Designing a nanobody against a Mycoplasmopsis cupin protein

The target is a cupin domain-containing protein from Mycoplasmopsis: MNKFNNNIFEIPKLEKNSELSYRYLKTDNCRVEIIYSNEATTAWTEEDAIEVAFLLKGTAVVEEKGFVKTVLSAGEGIKIDAKAQHRVVSTSSDAIWLVVYTD

The starting nanobody, numbered sequentially along its chain, is: QVQLVESGGGLVRPGGSLRLSCAASGSIDRFYYMGWYRQAPGKQRELVARIYFNDNPDYADSVKGRFTISRDNAKNAVYLQMNSLKPEDTAVYYCNAAPGYDGDDSYWGQGTQVTVSS

Folding the sequences together gives this model.
């Protein structure tokens, strides 16, 4: 059993309009990341993997291409199918995400 | 791609001090940790020190109390202050940066020689 080296609720310094992503696990089929967002907006992106994202702190608005925007509060989450184009429209300054990518 | 360039190595007498620097070609705040490894001739590369993105350090037992790791995100640099140097500290020192806890997809510098000799 190995304890991680940080408390994920201790937000690192990051610039406005940016995100920082830290990977905690990588296997052949899965990776687990913590993402910090500070009033962030991202470009459209897609992944080959299924994505499950939980917002652990803050607020966010996310969008899958062709669908209405989704508003998230802390404790809420989304599933994004493989290859689905999505983006972060906005976040609060203190947003913390738990994200799992899996086949 | 991030490039890492080490500097500050050299020849020093036992009990002396050196300060190693690692300059990154891009932002270092994206790394889960950065650190220093060393390799002496005929030996396996070993961890010396790491500094995590929350500024917590971790040290090999053999260097605790003598070495201090630090980082400067504004300069995209990591430093290793090496005090009370011993002949067994002689090695090539490599800077390392990892995007994840597991160390996969790490970036490595080309190394800087540290020689401690009487």
């Amino acid at each position: 059993m190995n304890k991680f080296n940080n408390n994920i609720f201790e937000i690192p310094k990051l610039e406005k309009n940016s995100e920082l992503s830290y990977r905690y696990l990588k296997t052949d089929n899965c990776r687990v990341e913590i993402i910090y967002s500070n009033e962030a907006t991202t470009a459209w992106t897609e992944e080959d993997a299924i994505e499950v994202a939980f917002l652990l702190k803050g607020t966010a608005v996310v969008e899958e291409k062709g669908f209405v925007k989704t508003v998230l509060s802390a404790g809420e989450g989304i599933k994004i199918d493989a290859k689905a184009q999505h983006r972060v429209v906005s976040t609060s300054s203190d947003a913390i995400w738990l994200v799992v990518y899996t086949d | 791609q991030v490039q890492l360039v080490e500097s500050g190595g050299g020849l020093v007498r036992p009990g002396g001090s050196l300060r190693l620097s690692c300059a990154a070609s891009g932002s270092i705040d994206r790394f889960y940790y950065m650190g220093w490894y060393r390799q002496a001739p005929g030996k396996q590369r070993e961890l010396v020190a790491r500094i995590y993105f929350n500024d917590n350090p971790d040290y090999a037992d053999s260097v605790k109390g003598r070495f201090t790791i630090s980082r400067d995100n504004a300069k995209n640099a990591v430093y290793l202050q090496m005090n009370s140097l011993k002949p067994e500290d002689t090695a090539v020192y490599y800077c390392n940066a990892a995007p994840g806890y597991d160390g996969d997809d790490s970036y490595w510098g080309q190394g800087t020689q540290v020689t401690v000799s009487s």

None of these binders has been made or tested, and every structure and binding effect here is a prediction.

In the presence of Y101W, predicted binding appears enhanced. The binder's Tyr101, in CDR3, lies against the target's Phe4 and Tyr24 and pairs backbone to backbone with Arg23. Tryptophan keeps the Phe4 contact and the pairing, and although Tyr24 drops out of this model, it reaches Asn2 and hydrogen-bonds to Asn5. Its larger ring probably suits the target's N-terminal loop. This variant becomes the incumbent, the best design so far and the base for further swaps.

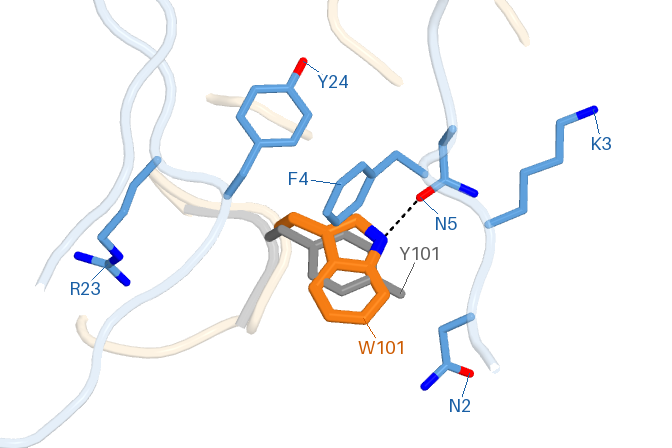
Y101W beside the target's Phe4, Asn5 and Arg23, with the old side chain gray, the new one orange and target residues blue. Only one of the repeated predictions is pictured each time, with dashes for its possible hydrogen bonds; the text goes by what most predictions agree on, which may be fewer bonds.

Put simply, D29I makes the binder stick far less tightly in the prediction. Asp29, in CDR1, rests against the target's Leu20 and hydrogen-bonds through its backbone to Tyr22. Isoleucine might seem a natural partner for leucine, but the variant cannot be placed reliably on the target. Perhaps the branched side chain disturbs the loop's shape.

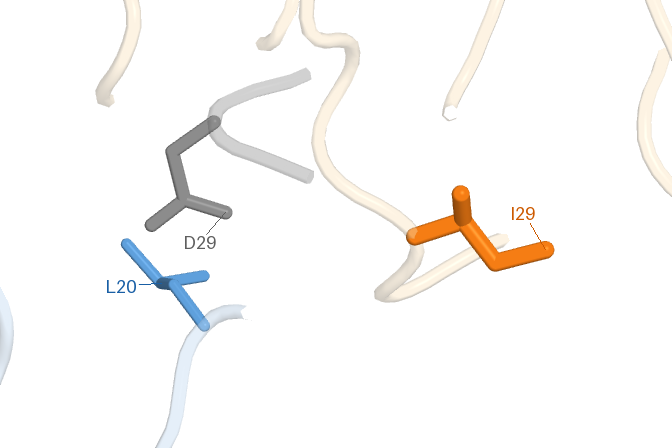
D29I laid onto the earlier design's pose, near the target's Leu20.

Introducing G100S is expected to lower binding. Gly100, in CDR3, only grazes the target's Arg23. Serine makes fuller contact, but the binder's Asp102 loses its salt bridge to that arginine, suggesting that a side chain here gets in the way.

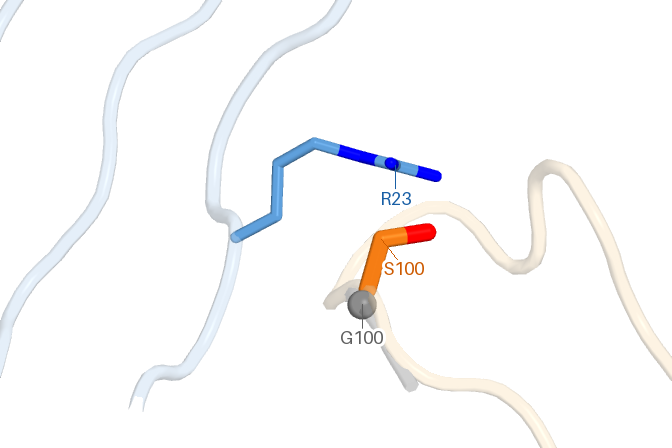
G100S next to the target's Arg23.

With N54L, modelled binding appears enhanced. In the incumbent, CDR2's Asn54 merely brushes the target's Asn5, Asn6 and Glu10. Leucine settles against Asn6, Glu10 and Pro12, and burying that surface seems to outweigh a lost hydrogen bond from the binder's Tyr32 to the target's Asn5 backbone. The incumbent now carries Y101W/N54L.

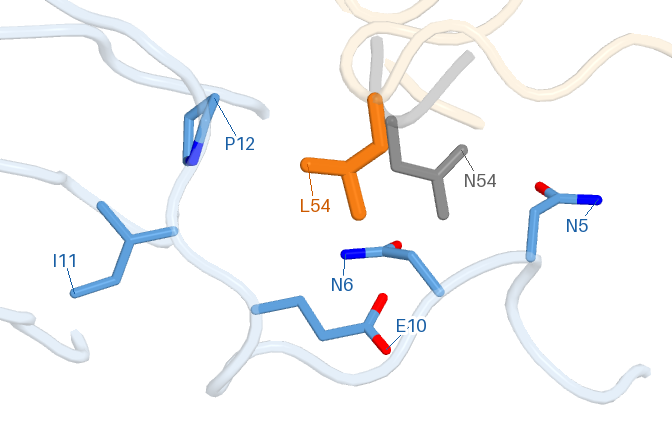
N54L with the target's Asn6, Glu10 and Pro12.

D55G leaves the binder sticking about as before, according to the prediction. Neither aspartate nor glycine makes lasting contact with the target from this CDR2 position, so there is apparently little to gain or lose. The incumbent keeps Asp55.

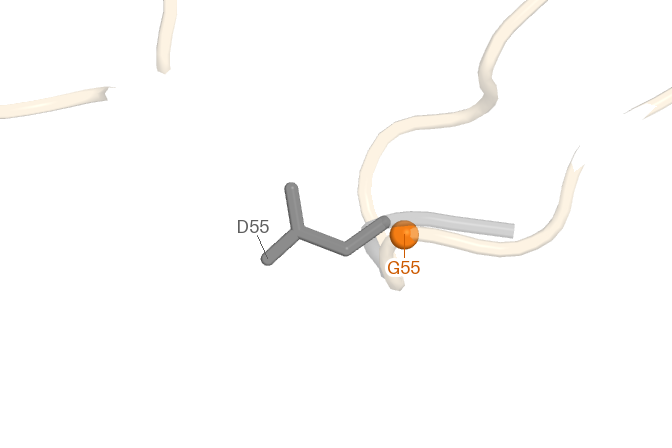
D55G, with no target residue close enough to be drawn.

Introducing Y52N/D104K is predicted to raise binding. In CDR2, Tyr52 leans on the target's Asn5, whereas the smaller asparagine hydrogen-bonds to its backbone. In CDR3, Lys104 keeps aspartate's backbone hydrogen bond to the target's Arg23 and adds a bond to the backbone of Lys26. The binder's Tyr32 also regains its bond to the Asn5 backbone and nestles against Asn6, while its Tyr33 bonds to Asn5. The credit cannot be split between the swaps, and both join the incumbent.

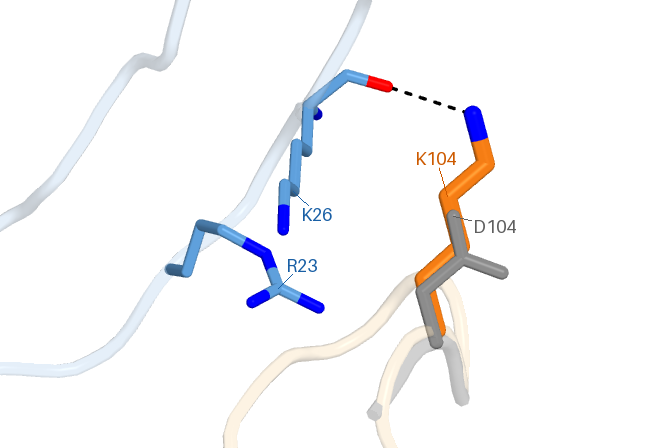
D104K with the target's Arg23 and Lys26.

In the presence of Y32W/F53W, computed binding appears sharply diminished. Tyr32, in CDR1, sits against the target's Asn6, Tyr22 and Tyr24 and hydrogen-bonds to Asn5 and Asn6. Tryptophan touches Arg23 as well but forfeits those bonds. In CDR2, Trp53 keeps phenylalanine's contacts with the target's Pro12, Tyr22 and Tyr36 but misses Asn6. The binder's Tyr33, Asn52 and Trp101 all lose interactions with Asn5, so the bulkier rings may together push that loop away.

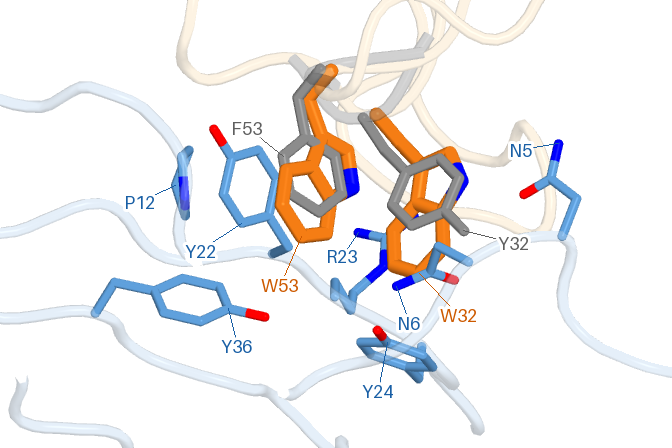
Y32W/F53W among the target's Asn5, Asn6, Pro12, Tyr22, Tyr24 and Tyr36.

Put simply, L54P makes the modelled binder stick much less tightly. Leu54 covers the target's Glu10 and Pro12, while the proline variant finds no dependable binding position. Proline is also nonpolar, but it has less reach and constrains the backbone, which may distort CDR2.

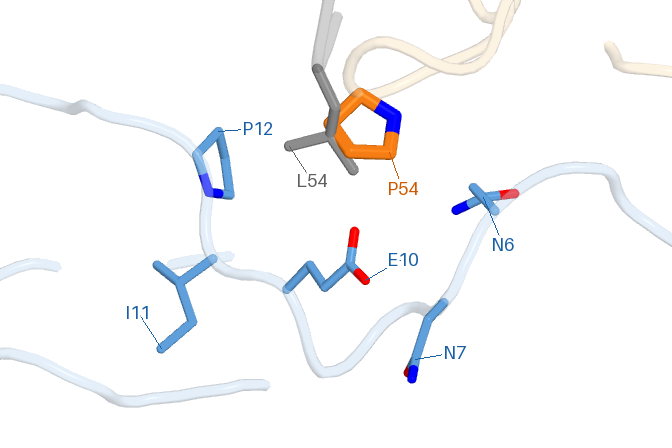
L54P near the target's Glu10 and Pro12.

Introducing G100D is expected to lower binding greatly. Where glycine hardly meets the target's Arg23, aspartate forms a salt bridge with it. However, the binder's Asp102 loses its own bridge, as it does with Ser100. The binder's Tyr32 also slips off the target's Tyr22, and Trp101 loses its bond to Asn5. Glycine's merit is probably the room it leaves.

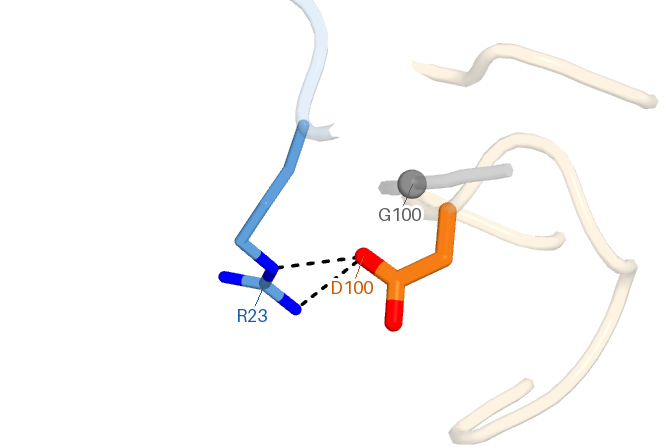
G100D next to the target's Arg23.

With W101Y/K104E, predicted binding appears diminished. Tyrosine keeps the target's Phe4 and the Arg23 backbone pairing, but gives up the incumbent tryptophan's contacts with Asn2, Asn5 and Tyr24. Glu104 retains the backbone bond to Arg23 and loses the bond to Lys26. A new hydrogen bond from the binder's Asp58 to the target's Asn5 apparently cannot compensate. This fits the earlier preference for tryptophan, though the glutamate's share is unclear.

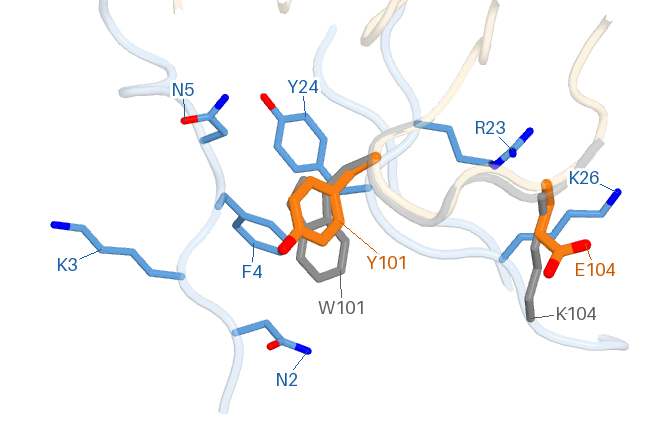
W101Y/K104E with the target's Asn2, Phe4, Asn5, Arg23, Tyr24 and Lys26.

R30S/Y32K makes the binder stick far less tightly in the prediction, and no trustworthy complex emerges. In CDR1, Arg30 only skims the target's Leu20, Ser21 and Tyr22, whereas Tyr32 supplies both ring contacts and hydrogen bonds. Losing the tyrosine is the likelier cause, but neither swap is tried alone.

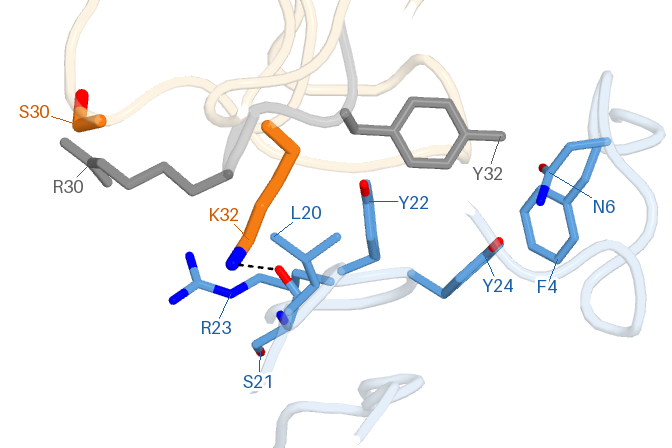
R30S/Y32K near the target's Asn6, Leu20, Tyr22 and Tyr24.

Introducing F53I is predicted to lower binding steeply. Phe53 spans the target's Asn6, Pro12, Tyr22 and Tyr36, and isoleucine reaches only Tyr22. The binder's Tyr32 also loses its bond to the target's Asn5 backbone. This patch of proline and tyrosine rings seems to need a flat aromatic face.

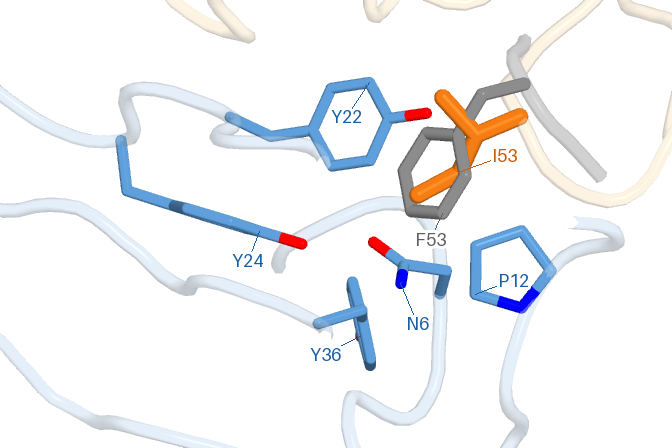
F53I with the target's Asn6, Pro12, Tyr22 and Tyr36.

In the presence of D105R, computed binding appears greatly diminished. Asp105, in CDR3, forms salt bridges with the target's Arg23 and Lys26. Arginine would put a positive charge against those positive side chains, which plausibly explains why the variant has no convincing docked arrangement.

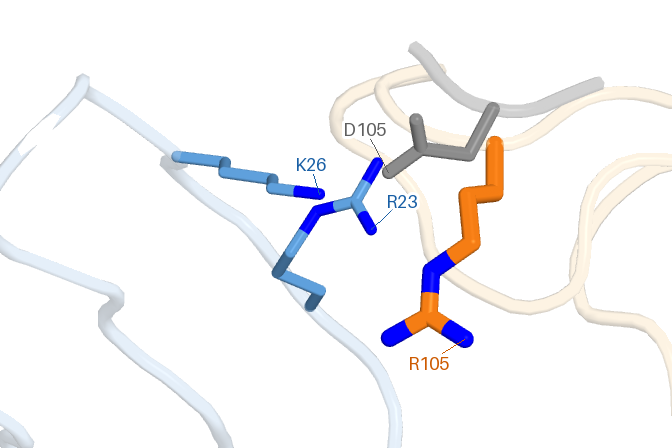
D105R laid onto the earlier design's pose, beside the target's Arg23 and Lys26.

Put simply, F31M/D58R makes the modelled binder stick less tightly. Position 31 in CDR1 only grazes the target's Tyr22, and position 58 in CDR2 only grazes Asn5, both before and after the swaps. The contacts do not explain the decline.

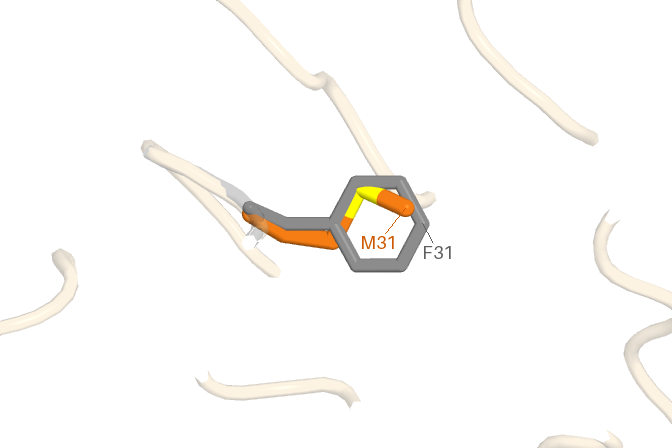
F31M, with no target residue close enough to be drawn.

Introducing F31L is expected to lower binding substantially. Leucine, like phenylalanine, scarcely meets the target's Tyr22, but its neighbors shift. The binder's Arg30 gains contact with the target's Ser21 and a salt bridge to Glu33, while its Asp29 loses the backbone bond to Tyr22. The binder's Tyr32 trades its bond to the Asn5 backbone for a different bond to Asn5 and fits less closely against Asn6. Phe31 may help hold CDR1 in shape.

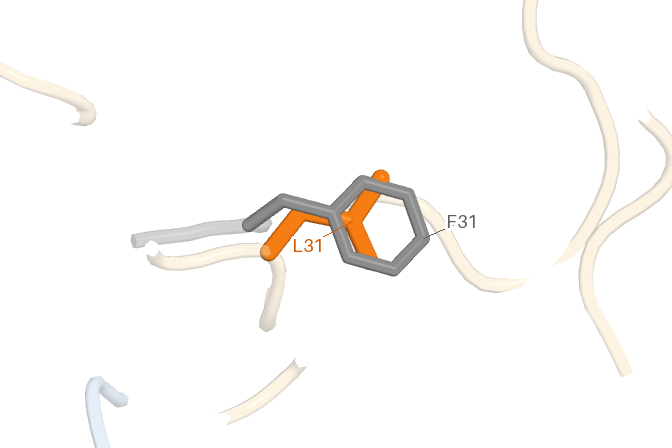
F31L, with no target residue close enough to be drawn.

With R30K, predicted binding appears essentially unaffected. Lysine preserves the positive charge and, like arginine, just brushes the target's Leu20, Ser21 and Tyr22. The incumbent keeps Arg30.

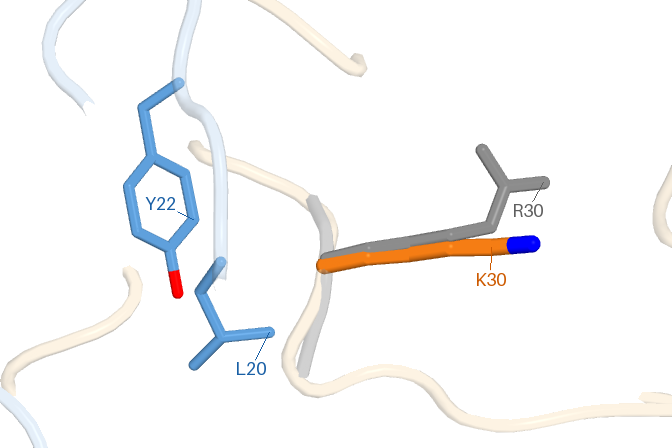
R30K near the target's Leu20 and Tyr22.

R30K/F53L makes the binder stick much less tightly in the prediction, with no reliable placement on the target. Since R30K alone changes little, suspicion falls on Leu53. Like isoleucine, it lacks the ring that bridges the target's Pro12, Tyr22 and Tyr36.

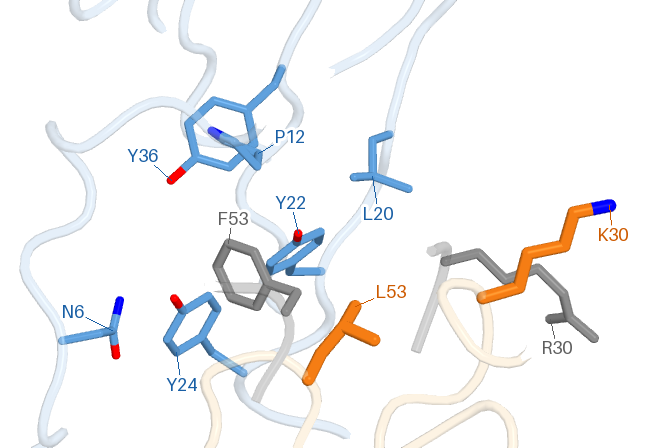
R30K/F53L near the target's Pro12, Leu20, Tyr22 and Tyr36.

Introducing Y32W/N52G is predicted to lower binding sharply. Trp32 gains a hydrogen bond to the target's Arg23 backbone but again lacks tyrosine's bonds to Asn5 and Asn6. Gly52 has no side chain to replace asparagine's bond to the Asn5 backbone. The binder's Phe53 also loses the target's Tyr36, and Trp101 loses Asn5 and Tyr24. Either swap could be loosening the hold on the target's loop.

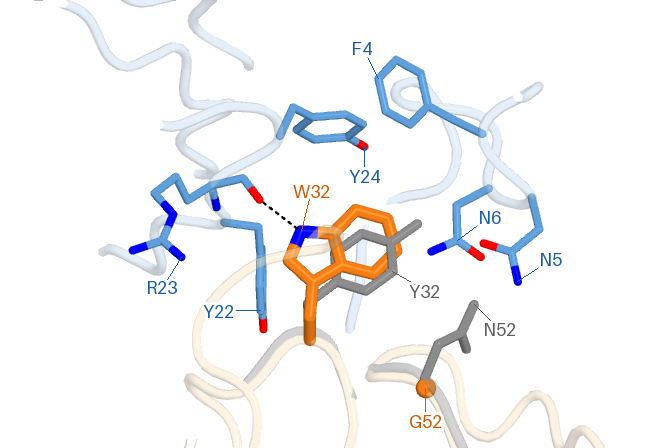
Y32W/N52G with the target's Asn5, Asn6, Tyr22, Arg23 and Tyr24.

In the presence of F53W/W101R, modelled binding appears severely diminished, and the complex cannot be predicted with confidence. Trp53 may crowd the target's Pro12 and Tyr36. Arg101 removes the ring that covers the target's Phe4 and Tyr24 and brings positive charge near Arg23. Either or both could be responsible.

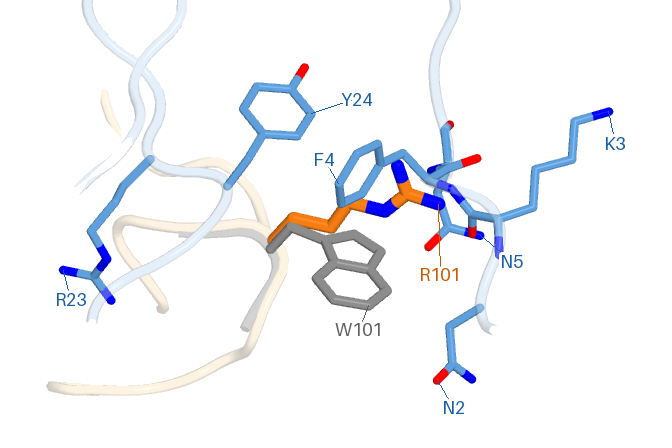
W101R laid onto the earlier design's pose, among the target's Phe4, Asn5, Arg23 and Tyr24.

The best design overall carries Y52N/N54L/Y101W/D104K. It is predicted to bind far better than the starting nanobody, through a confidently modelled interface.

Its sequence is: QVQLVESGGGLVRPGGSLRLSCAASGSIDRFYYMGWYRQAPGKQRELVARINFLDNPDYADSVKGRFTISRDNAKNAVYLQMNSLKPEDTAVYYCNAAPGWDGKDSYWGQGTQVTVSS

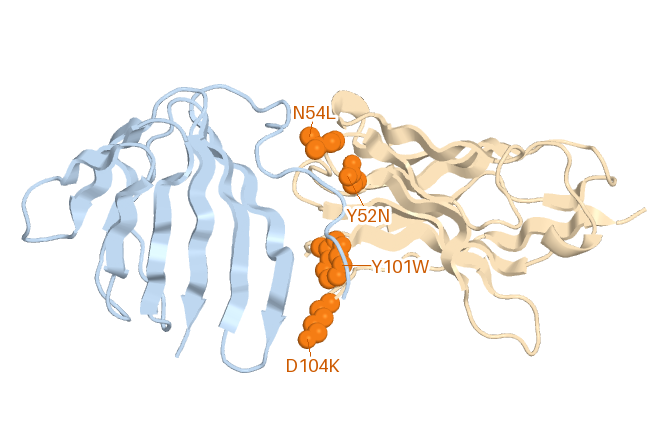
The whole final complex, with the target pale blue, the binder pale orange and side chains that differ from the start as orange spheres.

The predictions favor a binder that grips both the target's N-terminal loop and its strand from Leu20 to Lys26. Aromatic residues carry much of this interface: the binder's Tyr32 against the target's Asn6, Tyr22 and Tyr24, Phe53 across Pro12, Tyr22 and Tyr36, and Trp101 over Asn2, Phe4 and Tyr24. Leucine at binder position 54 extends the coverage to the target's Glu10. The binder's Tyr32, Tyr33, Asn52 and Trp101 all hydrogen-bond to the target's Asn5, and several weaker variants lose some of those bonds.

Facing the target's Arg23 and Lys26, the predictions favor acidic side chains at binder positions 102 and 105 and glycine at 100. Lys104, adopted together with Asn52, shows that a positive residue can fit nearby, bonding to the target's backbone. Asp29 and Phe31 are best kept, while position 30 tolerates lysine and position 55 glycine. The swaps to avoid are aliphatic residues at 53, proline at 54, serine or aspartate at 100 and arginine at 105. Tryptophan at 32 or 53 also looks unpromising, though each is seen only alongside another swap.